# Substitutions in a nanobody against a Raineyella MarR-family regulator

Target, a MarR-family DNA-binding transcriptional regulator from Raineyella, or one domain of it: MIEQQSRPIGYWAKHLDTLINRAFEQALQDDDVTRRQWQVLSTLSWGGRSAESLHETLDAFRCDEGDSLDAAIKALEQRGWLVARDGILALTTAGETACEDLRQDVDKVRADMSRGISPEDFRIAVDTLQAMCDNLSPAHKD

Starting nanobody: DVQLQESGGGLVQAGGSLRLSCAASGSSLHLLAVGWWRQAPGKEREFVARIEIFGFEDLADSVKGRFTISIDSAENTLALQMNRLKPEDTAVYYCFARGTREYWGQGTQVTVSS

Structure prediction before any mutation:
Amino acid sequence: MIEQQSRPIGYWAKHLDTLINRAFEQALQDDDVTRRQWQVLSTLSWGGRSAESLHETLDAFRCDEGDSLDAAIKALEQRGWLVARDGILALTTAGETACEDLRQDVDKVRADMSRGISPEDFRIAVDTLQAMCDNLSPAHKD
Amino acid sequence: DVQLQESGGGLVQAGGSLRLSCAASGSSLHLLAVGWWRQAPGKEREFVARIEIFGFEDLADSVKGRFTISIDSAENTLALQMNRLKPEDTAVYYCFARGTREYWGQGTQVTVSS
């Protein structure tokens, strides 16, 4: 009991990240879409990518969960939501529609996380976390 | 609803730098991603950079290592820092925000001379 009253910032950062990941998985469950698959859909909705570029982008946000990036790409191809052409992965029309529909589920995660939190408080929290990350970065210099 | 306004465009020599800013008016809490697109004369609009609400940042291959996207907390704006500019970066740059709906700024011209 007493130990839980003074949890440090690092506990909350890790705990929130875990909860966000679980919330994404739950929100996407009705569409049988994993978080990894959503990351691919969302990224390609901004334009087609080489597989190498997609790996560079999404491997930096590796989650401890489930399917590999390659497995996610393959699953989306099998559903007819993306194609590979001339080394570029891109969403099909069906994939673009699926991504748009899934945004409502993702917005629910955002809405739940921000419930009861003013826009100013949310901005301050994000800015504070970013500043802490900057302070601890080896490349932080100006 | 959200209205987006870009600033910071202009003329710069190759190798130079510019910083674009995008201010949002209205409620921004419903946004899931913010970013930048560009359109060069005679070309289709292309993705430049984005930040998702949960911390994910992404840049197009053509600008990786040269451009940086960030949220400027002092000005409460989305920023695009553009370094080592090339003539190929000449375009109208659009601020873009996405929630369940999509919002576009009016664009700001960036011209990079040889």

The site was largely helical. Target Trp46 lay against binder Ala33, Trp37, Phe47, Arg50, Phe96 and Arg98. From the binder's CDR2 loop, Phe54 reached a mostly hydrophobic patch at target Ile20, Phe24, Arg110 and Met113, while Asp58 paired with target Arg49. CDR1 ran along target Arg110 and Phe122.

All structures, and whether a change raised, lowered or preserved binding, were computed rather than measured. Residues are numbered sequentially along each chain, not by an antibody scheme. Each trial altered the working design, the best found up to that point.

## Trial 1: Glu57→Thr

After Glu57→Thr in CDR2, predicted affinity was about level with the starting design, which was retained. The glutamate had only grazed target Phe61, and threonine made no lasting contact, so little seemed at stake. In CDR1, binder His30 and Leu31 took over from Leu29 at target Phe122 and Arg110.

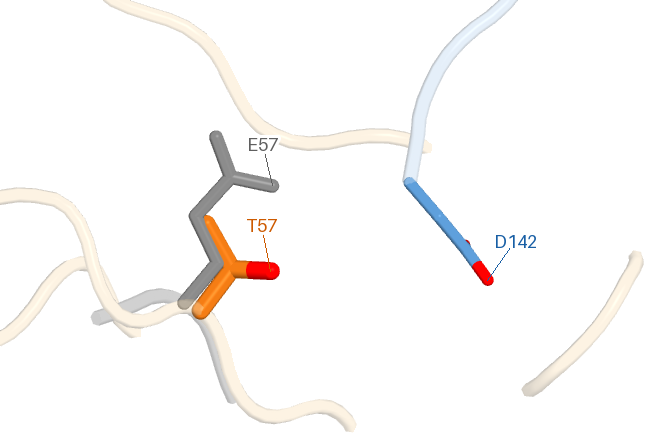
Glu57→Thr, with the old side chain in gray, the new one in orange and target Asp142 in blue. Each close-up shows one of several predicted models, with close polar atoms joined by dashes; the text goes by what most predictions agree on, which may be fewer bonds.

## Trial 2: Arg50→Met

The binder carrying Arg50→Met in CDR2 fell far short of the working design in predicted binding and was dropped. Arginine had hydrogen-bonded to target Ser42 and Thr43 and rested against Trp46. Methionine cannot donate those bonds, but the variant could not be placed reliably, leaving the cause uncertain.

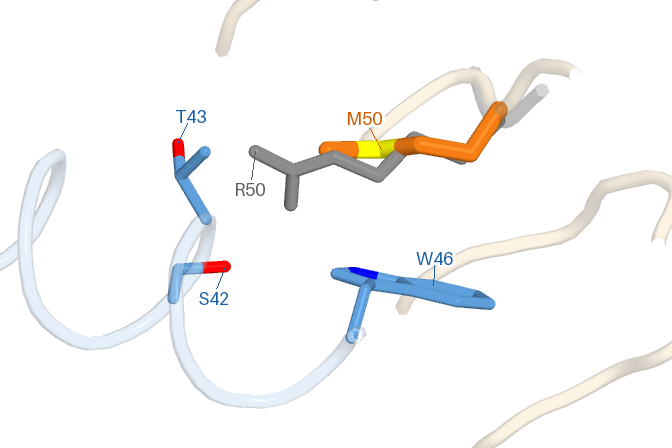
Arg50→Met with target Ser42, Thr43 and Trp46.

## Trial 3: Arg50→Gln

With Arg50→Gln, the binder was predicted to bind much as before, and arginine stayed. Glutamine held none of arginine's contacts, and the nanobody adopted a different pose. The tie may therefore reflect another way of docking more than a like-for-like replacement.

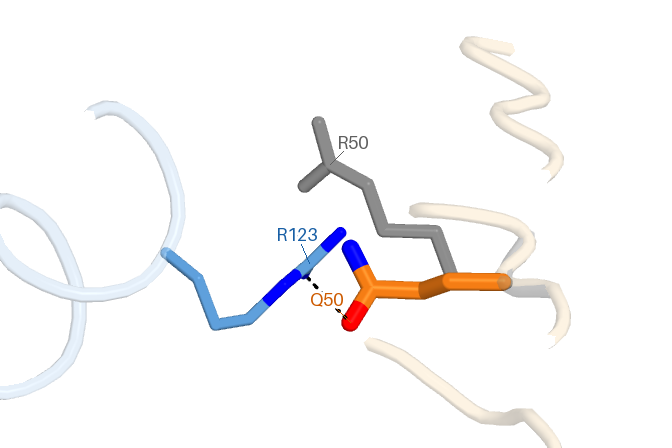
Arg50→Gln with target Arg123, the old binder overlaid on the new pose.

## Trial 4: Phe56→Glu

Phe56→Glu in CDR2 left predicted affinity about unchanged and was not adopted. The ring had touched target Thr57, Leu58 and Phe61, whereas glutamate reached only Phe61. Binder Leu32 and Arg50 also lost some packing. Tolerance of so different a side chain suggested that the ring contributed little overall.

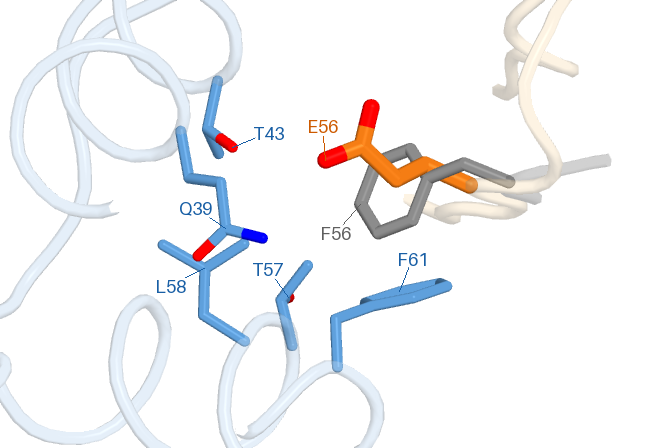
Phe56→Glu with target Gln39, Thr43, Thr57, Leu58 and Phe61.

## Trial 5: Leu31→Tyr

The CDR1 variant Leu31→Tyr roughly matched the working design in modelled binding and was set aside. Leucine had only brushed target Arg110. Tyrosine bonded to it through the binder backbone, hydrogen-bonded to the backbone of target Ile117, and lay against Pro119 and Phe122. However, binder Leu29 gave up three of those same partners, so the gains probably amounted to an exchange.

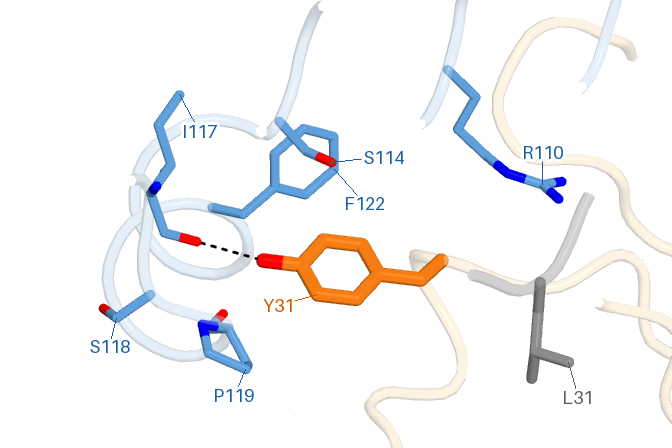
Leu31→Tyr with target residues including Arg110, Ile117, Pro119 and Phe122.

## Trial 6: Gly55→Lys

With Gly55→Lys in CDR2, the binder was expected to bind less readily, so glycine remained. Glycine had sat at the edge of target Phe61, and the lysine variant gave no dependable pose to inspect. The loop may need glycine's small size or backbone freedom here.

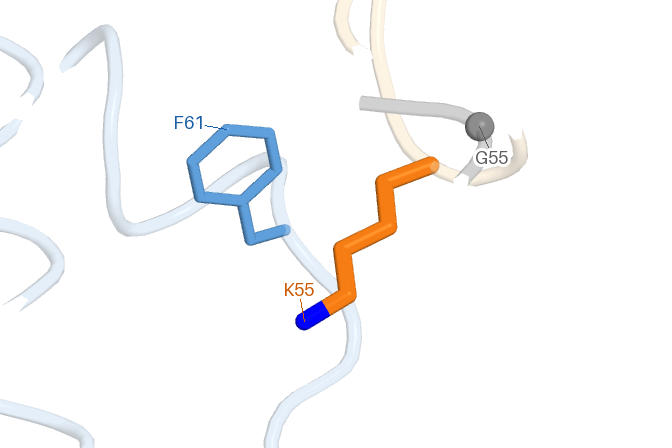
Gly55→Lys with target Phe61.

## Trial 7: Ile53→Phe

After Ile53→Phe in CDR2, the binder gained predicted affinity and became the working design. Isoleucine had made no consistent contact, while phenylalanine reached target Arg110, Met113 and Phe122. The larger ring plausibly covered nonpolar surface beside the patch occupied by binder Phe54. CDR1 also shifted: Leu29 lost its contacts as His30 and Leu31 met target Phe122.

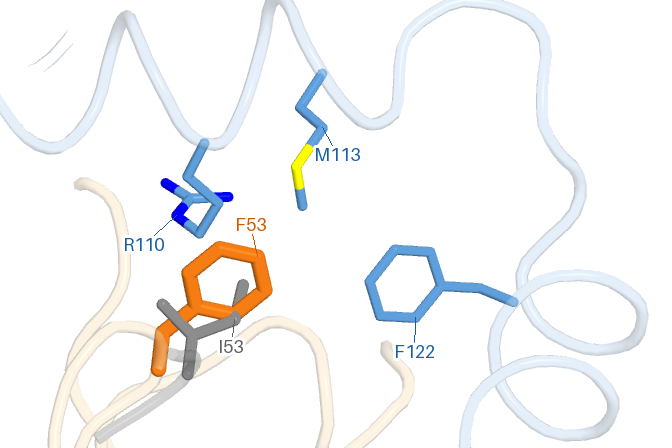
Ile53→Phe with target Arg110, Met113 and Phe122.

## Trial 8: Asp58→Pro

The binder carrying Asp58→Pro in CDR2 greatly underperformed the working design in computed binding and was discarded. Aspartate had formed a salt bridge with target Arg49 and a hydrogen bond with Thr57. Proline's side chain offers neither and might distort the backbone, though no trustworthy pose emerged to separate these explanations.

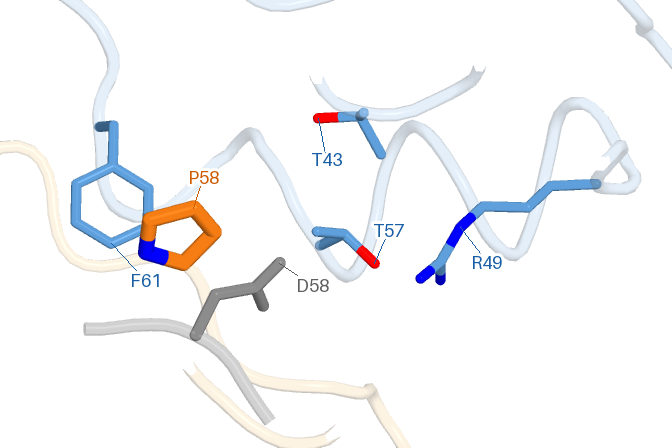
Asp58→Pro with target Thr43, Arg49, Thr57 and Phe61.

## Trial 9: Phe56→Pro

With Phe56→Pro, the binder was predicted to bind more readily, and the substitution joined Phe53 in the working design. Proline kept the contacts with target Leu58 and Phe61 but lost Thr57, so contacts did not explain the gain. Its constrained backbone may have steadied CDR2 in a suitable shape.

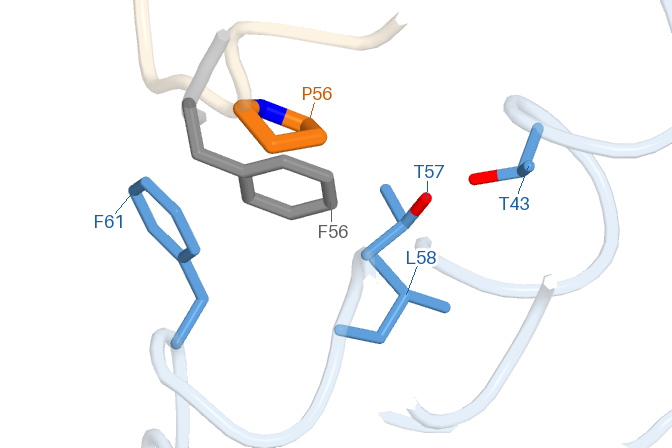
Phe56→Pro with target Thr43, Thr57, Leu58 and Phe61.

## Trial 10: Glu57→Asp

Glu57→Asp lowered predicted affinity relative to the working design and was rejected. Glutamate had no persistent partner, and aspartate only skimmed target Thr57. Neither contacts nor net charge accounted for the loss, which may have arisen within the loop itself.

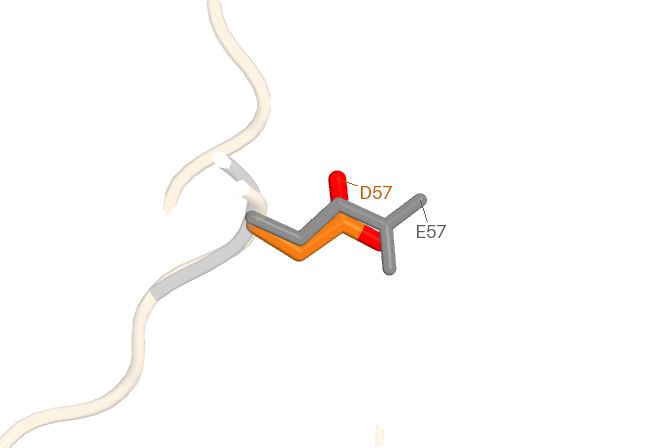
Glu57→Asp, with no target residue near enough to draw.

## Trial 11: Gly99→Ala

The CDR3 variant Gly99→Ala ran about even with the working design in predicted binding and was not kept. Both residues made only glancing contact with target Asp107 and Arg110. The added methyl group apparently found room but nothing useful to cover.

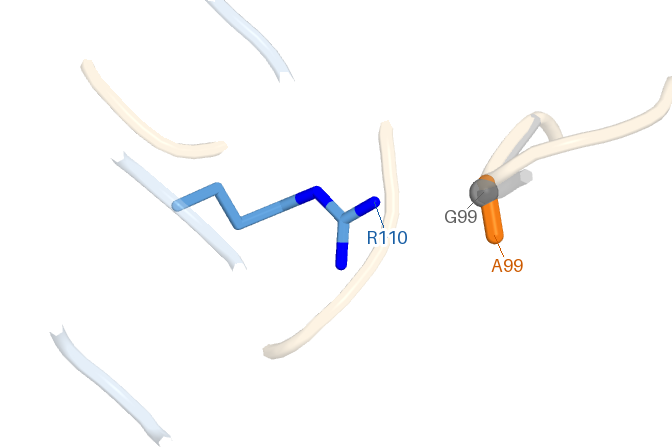
Gly99→Ala with target Arg110.

## Trial 12: Pro56→Val

With Pro56→Val, the binder was modelled as binding less readily, and proline stayed. Valine touched target Phe61 but lost Leu58, although binder Phe54 picked up target Val106. Since valine is similarly small and nonpolar, the result supported a role for proline's particular shape or rigidity.

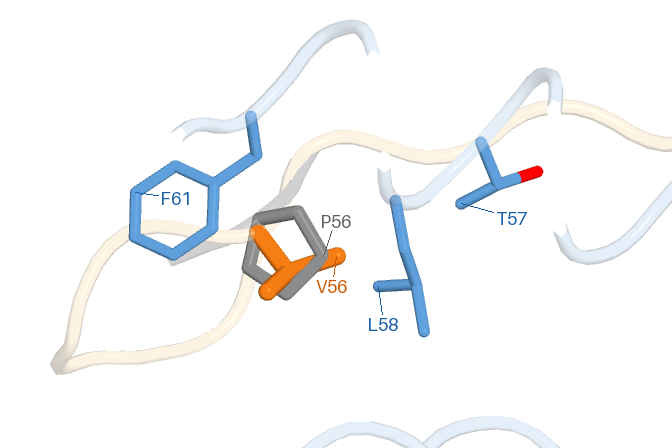
Pro56→Val with target Thr57, Leu58 and Phe61.

## Trial 13: Arg50→Tyr

After Arg50→Tyr, predicted affinity was near parity with the working design, which stood. Tyrosine kept contact with target Trp46 but lost the hydrogen bond and packing with Thr43. It also removed a positive charge near target Arg49, and binder Phe47 gained contacts with target Gly47 and Arg49. These effects may have cancelled. With glutamine and tyrosine both tolerated, lost hydrogen bonds alone could not explain the methionine result.

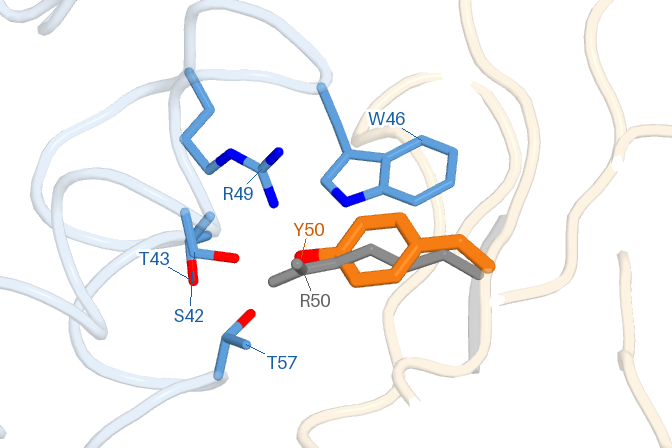
Arg50→Tyr with target Ser42, Thr43, Trp46, Arg49 and Thr57.

## Trial 14: Asp58→Ser

The binder carrying Asp58→Ser trailed the working design by a wide margin in predicted binding and was dropped. Serine scarcely reached target Arg49 and Thr57, losing both the salt bridge and the hydrogen bond. Binder Arg50 also lost packing against target Thr43. Because serine lacks proline's backbone constraint, the two large losses together pointed to the missing carboxylate.

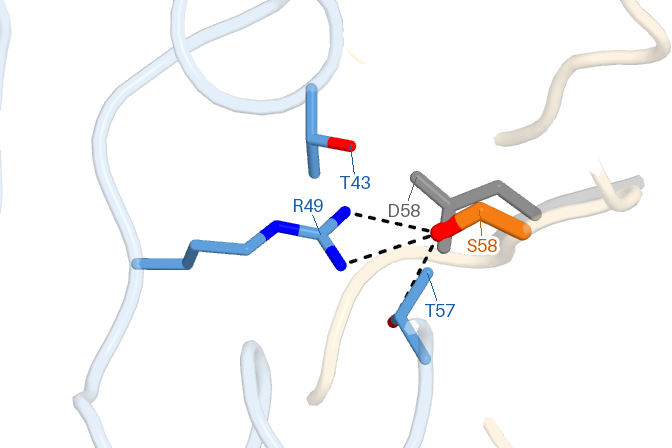
Asp58→Ser with target Thr43, Arg49 and Thr57.

## Trial 15: Phe54→Ile

With Phe54→Ile in CDR2, the binder was expected to bind far less readily, so phenylalanine was retained. The ring had spanned target Ile20, Phe24, Val109, Arg110 and Met113, while isoleucine held only Met113. Binder His30 and Ser73 lost contacts too. Hydrophobicity alone seemed insufficient without the ring's reach and breadth.

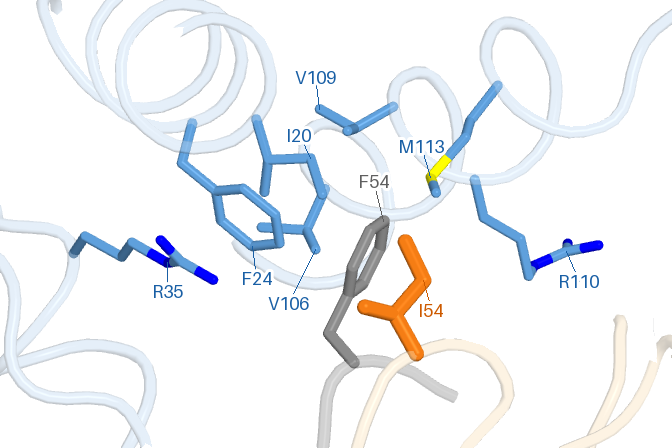
Phe54→Ile with target residues including Ile20, Phe24, Val109, Arg110 and Met113.

## Trial 16: Ser28→Ala

After Ser28→Ala in CDR1, predicted affinity rose above that of the working design, and the substitution was kept. Serine had touched target Pro119, whereas alanine had no stable partner. Elsewhere, binder Leu32 regained contacts with target Arg103, Val106 and Asp107, while binder His30, Leu31 and Glu52 lost interactions with target Val126, Phe122 and Trp46, respectively. The benefit was probably indirect, perhaps through a reseating of CDR1.

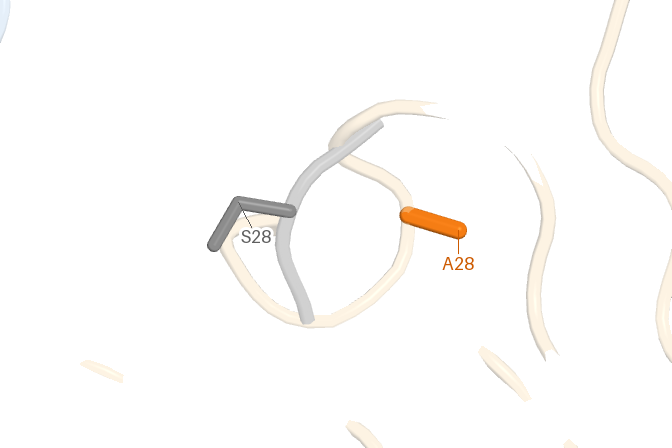
Ser28→Ala, with the old binder overlaid on the new pose and no target residue near enough to draw.

## The resulting design: Ser28→Ala, Ile53→Phe and Phe56→Pro

Best design overall: DVQLQESGGGLVQAGGSLRLSCAASGSALHLLAVGWWRQAPGKEREFVARIEFFGPEDLADSVKGRFTISIDSAENTLALQMNRLKPEDTAVYYCFARGTREYWGQGTQVTVSS

Its predicted binding was far better than that of the starting nanobody, and its interface was modelled with confidence.

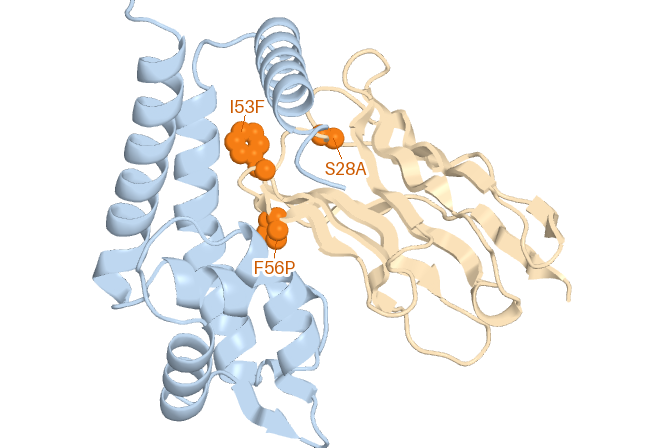
The final complex, with the target in pale blue, the binder in pale orange and the substituted Ala28, Phe53 and Pro56 side chains as orange spheres.

## What this target wants

The predictions favored two aromatic side chains in CDR2: Phe54 against the target patch around Ile20, Phe24 and Met113, and Phe53 extending toward target Phe122. They also favored aspartate at binder position 58, facing target Arg49 and Thr57. Target Trp46 remained against binder Ala33, Trp37, Phe47 and Phe96, although those positions were never varied.

Proline at binder position 56 and alanine at 28 were preferred without adding contacts of their own, possibly for their effect on loop shape. Position 50 accepted arginine, tyrosine or, in another pose, glutamine. The predictions weighed most heavily against losing the ring at 54, losing the carboxylate at 58 or placing methionine at 50, and also disfavored lysine at 55, aspartate at 57 and valine in place of Pro56.